A small protein binding a polar surface must repay the cost of stripping water from charged side chains and backbone amides. Here that problem was posed by an HNH nuclease domain-containing protein from Hexamita inflata, whose site combined helices, strands and loops, and the binder was a 79-residue miniprotein. All structures and binding effects below came from calculation rather than experiment.

Target sequence: MSQAYKNLYFTIYKLIFPNYIVTQEGHLFNKDTNVQVPEYLKNKYLYVHLFNKQIPVHLIVALKYLGPRPRPTKDHQIDHCNINSTDNSVGNLRYVTRRQNCMNRSKMGTTVMVYVDELPEDAIEFRIEDFDNMFIDENKQIYIKLQNHYRKVNLNNGKYSLLDKHHIRQSIDIQDL

Starting binder: QLRTYYINIKFKDNDEDLIEAFLDKMERFEKTAPPSLQAAARQVKSAVDNMDLSAEYPQVKVRIVDDNIDELIAVARSN

Here is the predicted structure of the unmutated complex.
Amino acid sequence: MSQAYKNLYFTIYKLIFPNYIVTQEGHLFNKDTNVQVPEYLKNKYLYVHLFNKQIPVHLIVALKYLGPRPRPTKDHQIDHCNINSTDNSVGNLRYVTRRQNCMNRSKMGTTVMVYVDELPEDAIEFRIEDFDNMFIDENKQIYIKLQNHYRKVNLNNGKYSLLDKHHIRQSIDIQDL
Amino acid sequence: QLRTYYINIKFKDNDEDLIEAFLDKMERFEKTAPPSLQAAARQVKSAVDNMDLSAEYPQVKVRIVDDNIDELIAVARSN
């Protein structure tokens, strides 16, 4: 488990649960003052700001009322049954497998982008119809000029996947360069 | 020749499993990588391990100085 997640779970179990009321309707109240903790909408989910962290309300409610994620924890996610991601009532939350959840989410993934400040000395402007702001070096590596740097384009199985100036995805074989 | 690379790694949603799998493959790569890439892998691993999960999109930006980071990037992109 990453340090980020260890810190998050410690905050929930050791700081939030002892000091805040977590209601079945999906709201938090300070146990001492009875003041509701303000909720903030962020990228379709509601968060609270407590202990110098922004924490999803659905996570707090699920851990309180549904318990720890089922094992294996890496395969389970919290789902909003009515697709209303701001409804954090206990009756609207469930643990689902990644397969069950794929109908309701974008494809999962990690995106890795690589940038450089300067082109290699041997890079020259890449001139092919329908492509702008591109450069190529002696190793056939393509770079795209951005405002303050260059994106080093990923070469996958001998091919580049590039957007042309009409925003159409084109596949370019390195052997044709 | 040494170059400066800026790597932006973005994770879809706050998916704990995706982040943990990423950290596991970086740890395995670190153990077998050449010395310069071991340090780069540690930089990437540390950035992701301490990532701010409250951000709108969980992501890290890492600055690496190395002569060739292609193997590190290939591992970072692998499934």
């Amino acid at each position: 488990m990453s340090q980020a997640y260890k810190n998050l779970y410690f905050t929930i179990y050791k700081l939030i649960f002892p000091n805040y009321i977590v209601t079945q309707e999906g709201h938090l109240f300070n146990k001492d003052t009875n003041v509701q903790v303000p909720e903030y909408l962020k990228n379709k989910y509601l968060y609270v700001h407590l202990f110098n962290k922004q924490i999803p309300v659905h996570l707090i409610v699920a851990l309180k009322y549904l318990g720890p994620r089922p094992r294996p924890t890496k395969d389970h996610q919290i789902d909003h049954c009515n697709i209303n991601s701001t409804d954090n009532s206990v009756g609207n939350l469930r643990y689902v497998t990644r397969r069950q959840n794929c109908m309701n989410r974008s494809k999962m993934g990690t995106t890795v982008m690589v940038y450089v400040d300067e082109l290699p000395e041997d890079a020259i402007e890449f001139r092919i119809e329908d492509f702008d702001n591109m450069f190529i070096d002696e190793n056939k590596q393509i770079y795209i000029k951005l405002q303050n740097h260059y994106r080093k384009v990923n070469l996958n199985n001998g091919k580049y996947s590039l957007l042309d100036k009409h925003h159409i995805r084109q596949s370019i074989d390195i052997q044709d360069l | 020749q040494l170059r400066t690379y800026y790597i932006n790694i973005k994770f879809k949603d706050n998916d704990e499993d995706l982040i943990e799998a990423f950290l596991d493959k970086m740890e395995r790569f670190e153990k077998t990588a050449p010395p310069s890439l071991q340090a780069a892998a540690r930089q990437v691993k540390s950035a992701v391990d301490n990532m701010d999960l409250s951000a709108e999109y969980p992501q890290v930006k890492v600055r690496i100085v190395d002569d060739n980071i292609d193997e590190l990037i290939a591992v970072a992109r692998s499934n």

Each variant was built on, and compared with, the best design so far, called the parent sequence.

## Variant 1

The binder bearing Y6M, K12N and S54Y was predicted to hold the target about as well as the parent sequence, which was retained. In the first strand, M6 kept the backbone hydrogen bond to target Y115 but lost tyrosine's packing and its bond to target D117. Loop residue N12 traded a backbone bond to target G109 for contact with M108, while Y54 packed more widely, against target L8 and K53 to I55. Gains and losses may have cancelled.

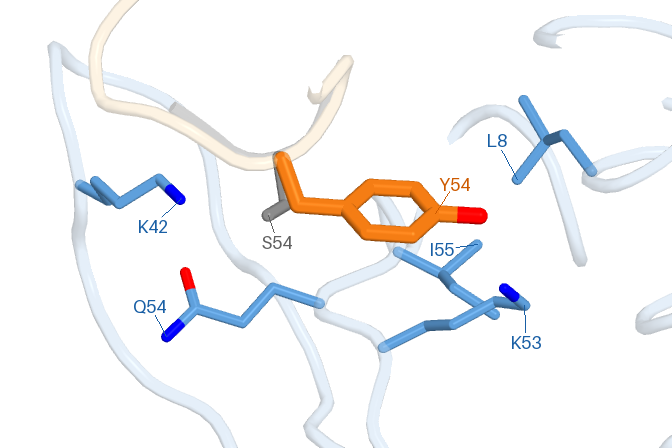
S54Y beside target L8, K42, K53, Q54 and I55, with the old side chain gray, the new one orange and target residues blue. Dashes in these pictures mark polar contacts in a single prediction; the description keeps to bonds found in a majority of the models.

## Variant 2

I9Q, K12N and L53Y brought a large predicted regression. No reliable binding pose emerged. Binder I9 had packed against target V112, and L53 against target A4 and Y5, so a polar amide or a bulky ring may have fitted these places poorly.

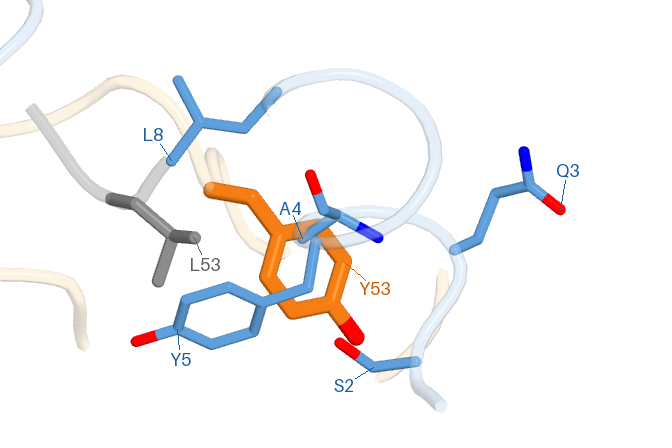
L53Y laid onto the parent's pose, near target S2 to Y5 and L8.

## Variant 3

With N8E, K10R and A21D, the target was expected to be held more tightly, and this variant became the parent sequence. Strand positions 8 and 10 kept their backbone bonds to target M113 and T111, and E8 added packing against target Y115. In the first helix, D21 formed a salt bridge with target R98 where alanine had made no lasting contact. Either addition could have helped.

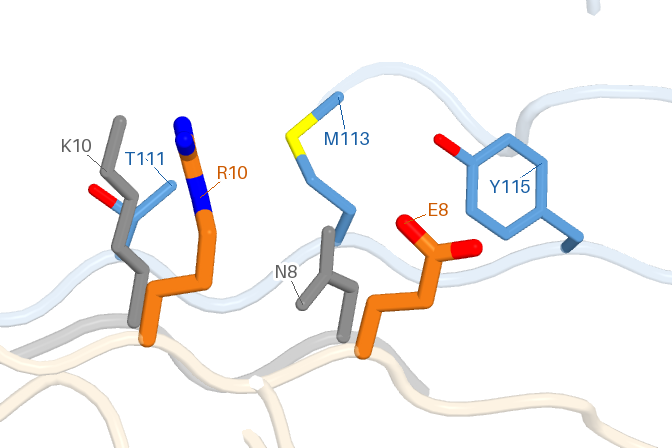
N8E and K10R alongside target T111, M113 and Y115.

## Variant 4

The binder carrying D17E and L23D was predicted to bind far worse than its parent, and could not be placed with confidence. In the first helix, D17 had bridged target R69 and R98, and L23 had rested against target S2. The longer acid may have been misplaced, or a charge at 23 costly to desolvate.

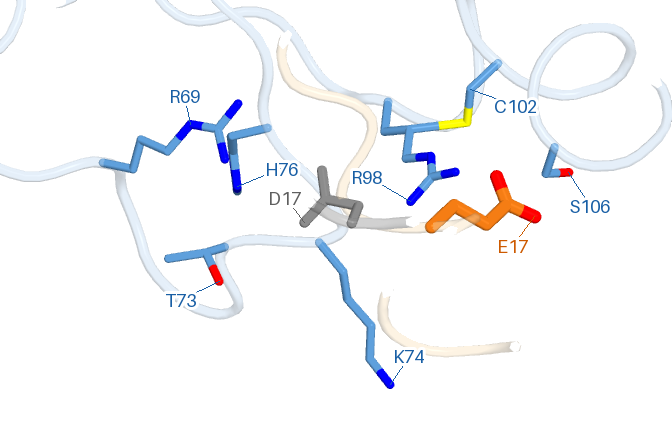
D17E laid onto the parent's pose, near target R69, K74 and R98.

## Variant 5

For I7R, L53I and I73L, the computed result was a steep decline. The model offered no dependable pose. Binder I7 had only grazed target V112 and M113, so arginine there might have disturbed the binder's own fold. The other substitutions reshaped side chains that had packed on target A4 and Y5, and on V112 and V114, respectively.

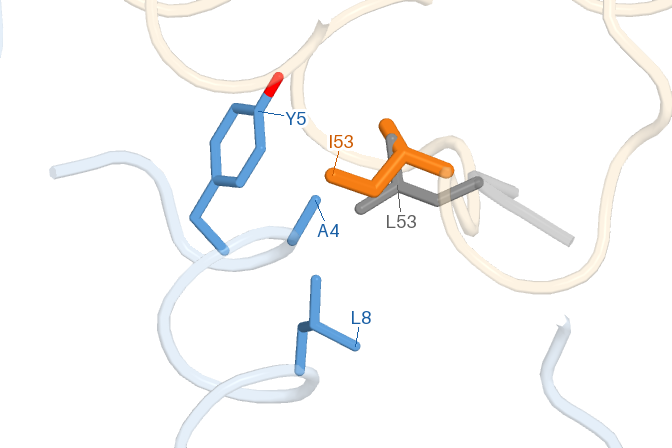
L53I near target A4, Y5 and L8.

## Variant 6

Adopting L18I and P58A tightened predicted binding, and both were carried forward. Helix residue I18 packed on target G109 as leucine had, and position 58, in the second strand, remained without steady target contact. Elsewhere, binder F22 regained target T110, L53 reached target L8, and D21 paired with target K74. Any benefit was probably indirect.

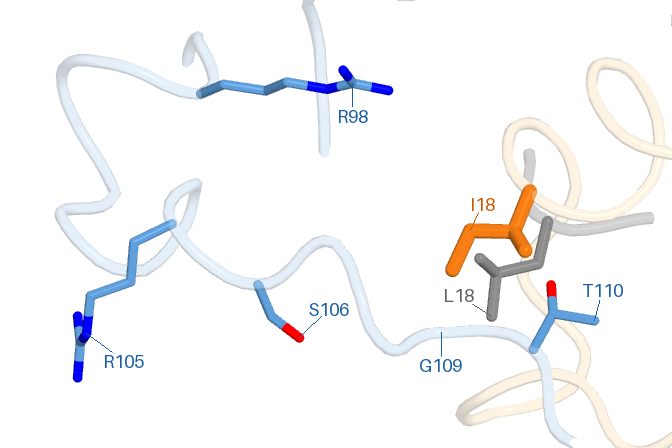
L18I near target R98, G109 and T110.

## Variant 7

The binder with E16L and D17G was modelled as binding much more weakly than the parent. Binder E16 had packed on target Y5 and Y9, hydrogen-bonded to Y9 and formed a salt bridge with R69; leucine kept only the Y5 packing. G17 replaced aspartate's salt bridges with a backbone bond to target R98. Adjacent acids facing a basic patch had thus been removed together.

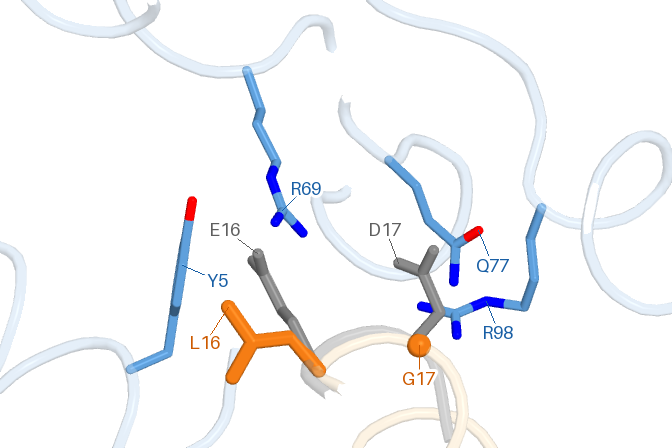
D17G and E16L near target Y5, R69, Q77 and R98, with the old binder laid onto the new pose.

## Variant 8

R3K, E16L and D49E amounted to a major predicted setback. L16 contacted target Y5 and L8 but could not supply the polar bonds to Y9 and R69. In the second helix, E49 lost the backbone bonds to target Q3 and A4. Position 3 had scarcely reached the target beforehand.

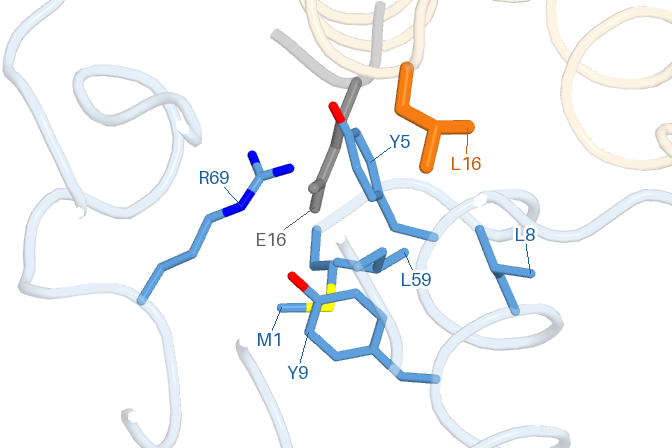
E16L among target Y5, L8, Y9 and R69.

## Variant 9

With E16L and D66E in place, the expected hold on the target was far weaker. Loop position 66 made no steady target contact with either acid, pointing to L16, which again gave up target Y9 and R69. Binder N14 also lost its backbone bond to target Y5.

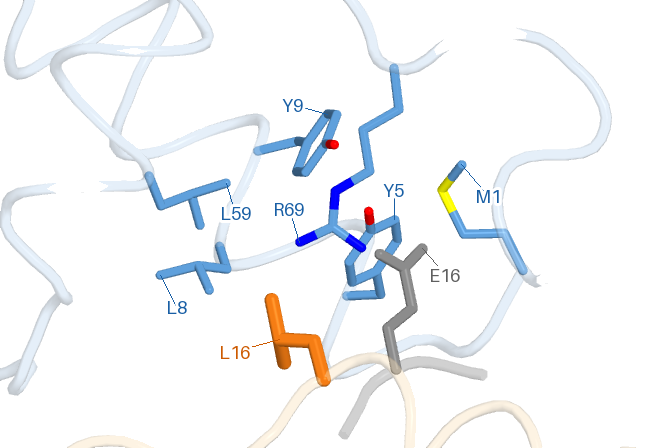
E16L facing target Y5, Y9 and R69.

## Variant 10

The binder bearing R3K, E16L and D24E was predicted to bind less well than the parent. L16 lacked the same polar contacts, but E24 packed against target K74, which aspartate had hardly reached, and binder D21 paired with target R98. These contacts may have softened the loss.

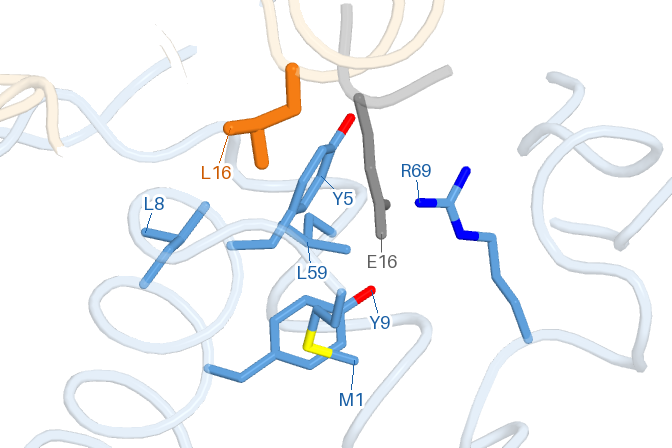
E16L with target M1, Y5, Y9 and R69.

## Variant 11

E8P, S36A and D49E registered as a severe predicted regression. No credible pose was found. Binder E8 had paired its backbone with target M113, and proline, lacking an amide hydrogen and favoring a kink, plausibly broke that pairing. S36 had no steady target contact, though the loss of D49, at target Q3 and A4, could have contributed.

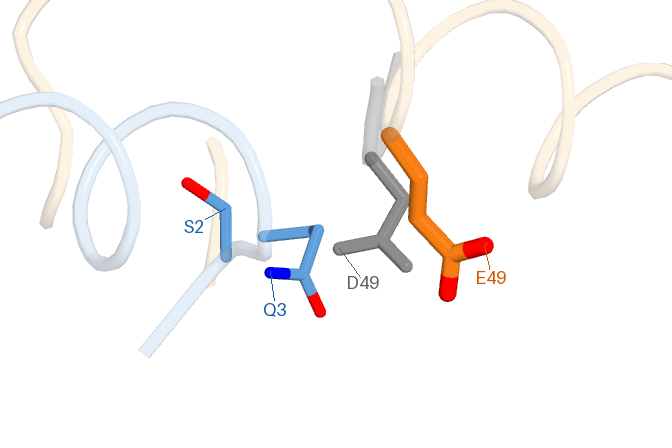
D49E laid onto the parent's pose, beside target S2 and Q3.

## Variant 12

On introducing E16L and E27D, computed binding became much weaker. Helix position 27 had no stable target contact before or after, while L16 once more forfeited target Y9 and R69. Nonpolar contact with target Y5 and L8 apparently could not replace a well-placed carboxylate.

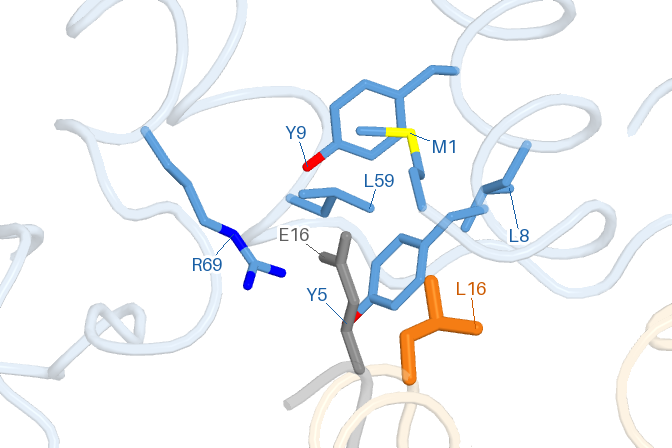
E16L near target Y5, L8, Y9 and R69.

## Variant 13

The binder containing I7V, R10E and D21S was expected to bind far less well than the parent. V7 remained marginal to the interface, and E10 kept the backbone bond to target T111 despite its reversed charge. S21 lost the salt bridge with target K74, and binder I18 and F22 left target G109 and T110, suggesting that the first helix had shifted.

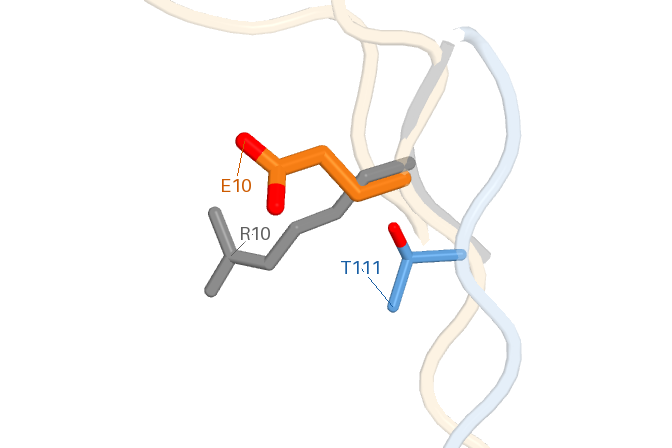
R10E opposite target T111.

## Variant 14

The pair D17G and D49E was a step backward in predicted binding. G17 gave up the salt bridges with target R69 and R98, and binder D21 lost target K74. E49 preserved its backbone bonds to target Q3 and A4, so the clearest losses lay at the basic patch.

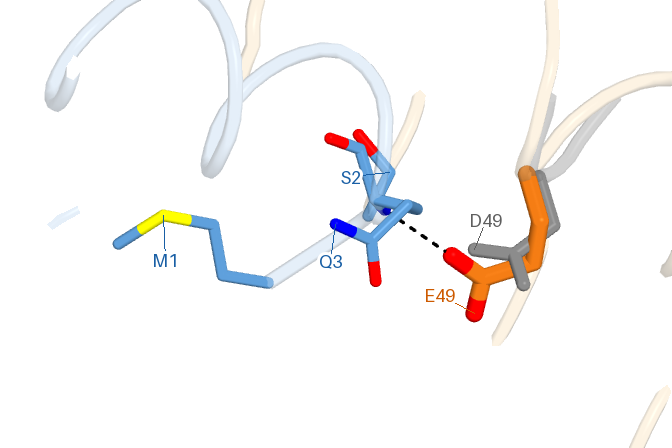
D49E beside target M1, S2 and Q3.

## Variant 15

With E8D, E16A and D70Q, the target was predicted to be held more loosely. D8 maintained the strand pairing, but A16 barely reached target Y5 and lost Y9 and R69. In the third helix, Q70 reduced a salt bridge with target K152 to a hydrogen bond. Either lost charge could have been responsible.

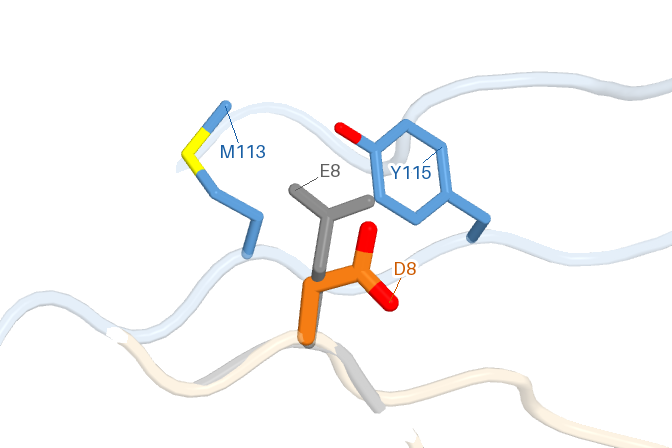
E8D near target M113 and Y115, with the old binder laid onto the new pose.

## Variant 16

The binder bearing D17G, D24E and I73M was predicted to bind better than the parent, and replaced it. G17 exchanged its salt bridges for a backbone bond to target R98, but binder D21 now paired with R98, and the longer E24 with target K74. M73 kept contact with target V114 while releasing V112. Glycine had also appeared in weaker variants, so its value seemed to depend on the surrounding acids, with E16 intact and E24 in reach.

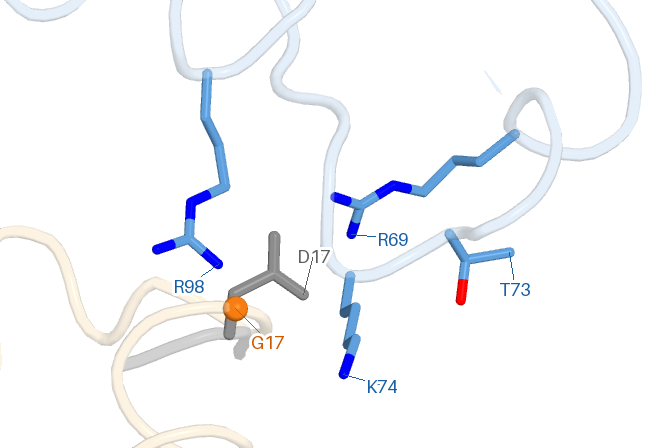
D17G near target R69, T73, K74 and R98.

## Variant 17

D21A, D49E and V65S gave a predicted decline from the new parent. A21 lost the salt bridge with target R98, whereas E49 kept its backbone bonds and loop position 65 had no steady target contact. The missing acid was the likeliest cause, although every variant containing D49E had fared worse.

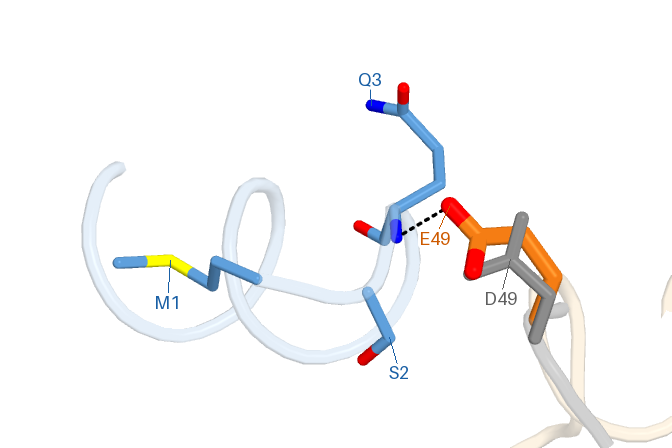
D49E next to target M1, S2 and Q3.

## Variant 18

Introducing Y6V, L53P and S54D sharply weakened the expected hold on the target. V6 lost contact with target D117, and D54 lost a hydrogen bond to the backbone of target Q54. P53 still packed on target A4, Y5 and L8, but may have strained its loop. These modest contact changes did not fully explain the drop.

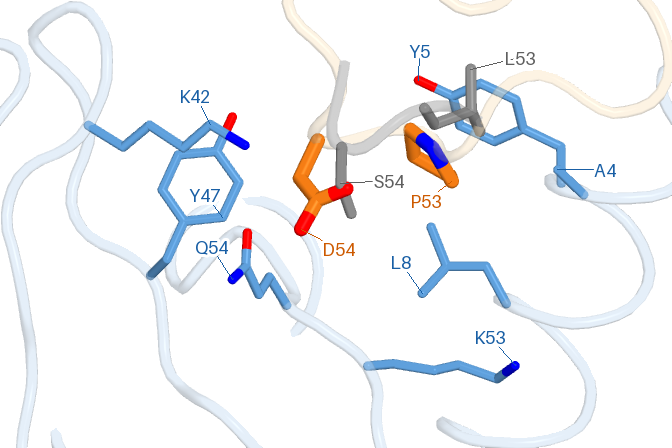
S54D and L53P near target A4, Y5, L8, K42 and Q54.

## What the predictions favored

Variant 16 was the best design overall, combining N8E, K10R, D17G, L18I, A21D, D24E, P58A and I73M. It was predicted to bind far better than the starting design, with a confidently modelled interface.

Final binder: QLRTYYIEIRFKDNDEGIIEDFLEKMERFEKTAPPSLQAAARQVKSAVDNMDLSAEYAQVKVRIVDDNIDELMAVARSN

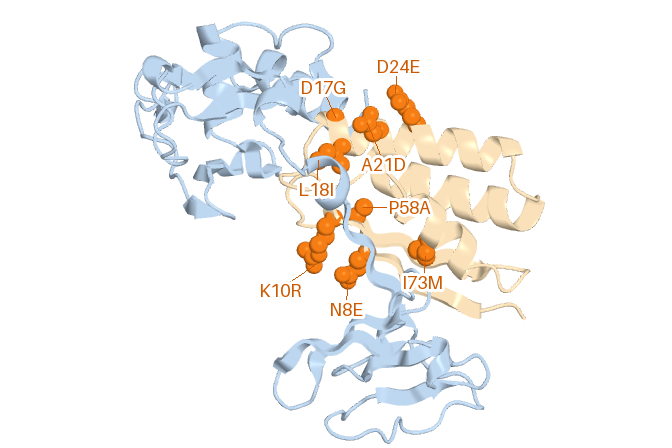
The final complex, with the target pale blue, the binder pale orange and side chains differing from the start as orange spheres.

The predictions favored a binder strand whose positions 6, 8, 10 and 12 paired through the backbone with target Y115, M113, T111 and G109. They also favored acids along the first helix: glutamate at 16 for target Y9 and R69, aspartate at 21 for R98, and glutamate at 24 for K74. Binder D49 held target Q3 and A4, D70 met target K152, and R77 bonded to target V112 and N154. Nonpolar side chains at binder positions 9, 18, 22, 53 and 73 supplied the packing.

The clearest change to avoid was a nonpolar residue at 16. Removing the acid at 21, lengthening D49, placing proline in the pairing strand and putting polar residues at 9 or 23 also accompanied weaker predicted binding, though none was tested alone.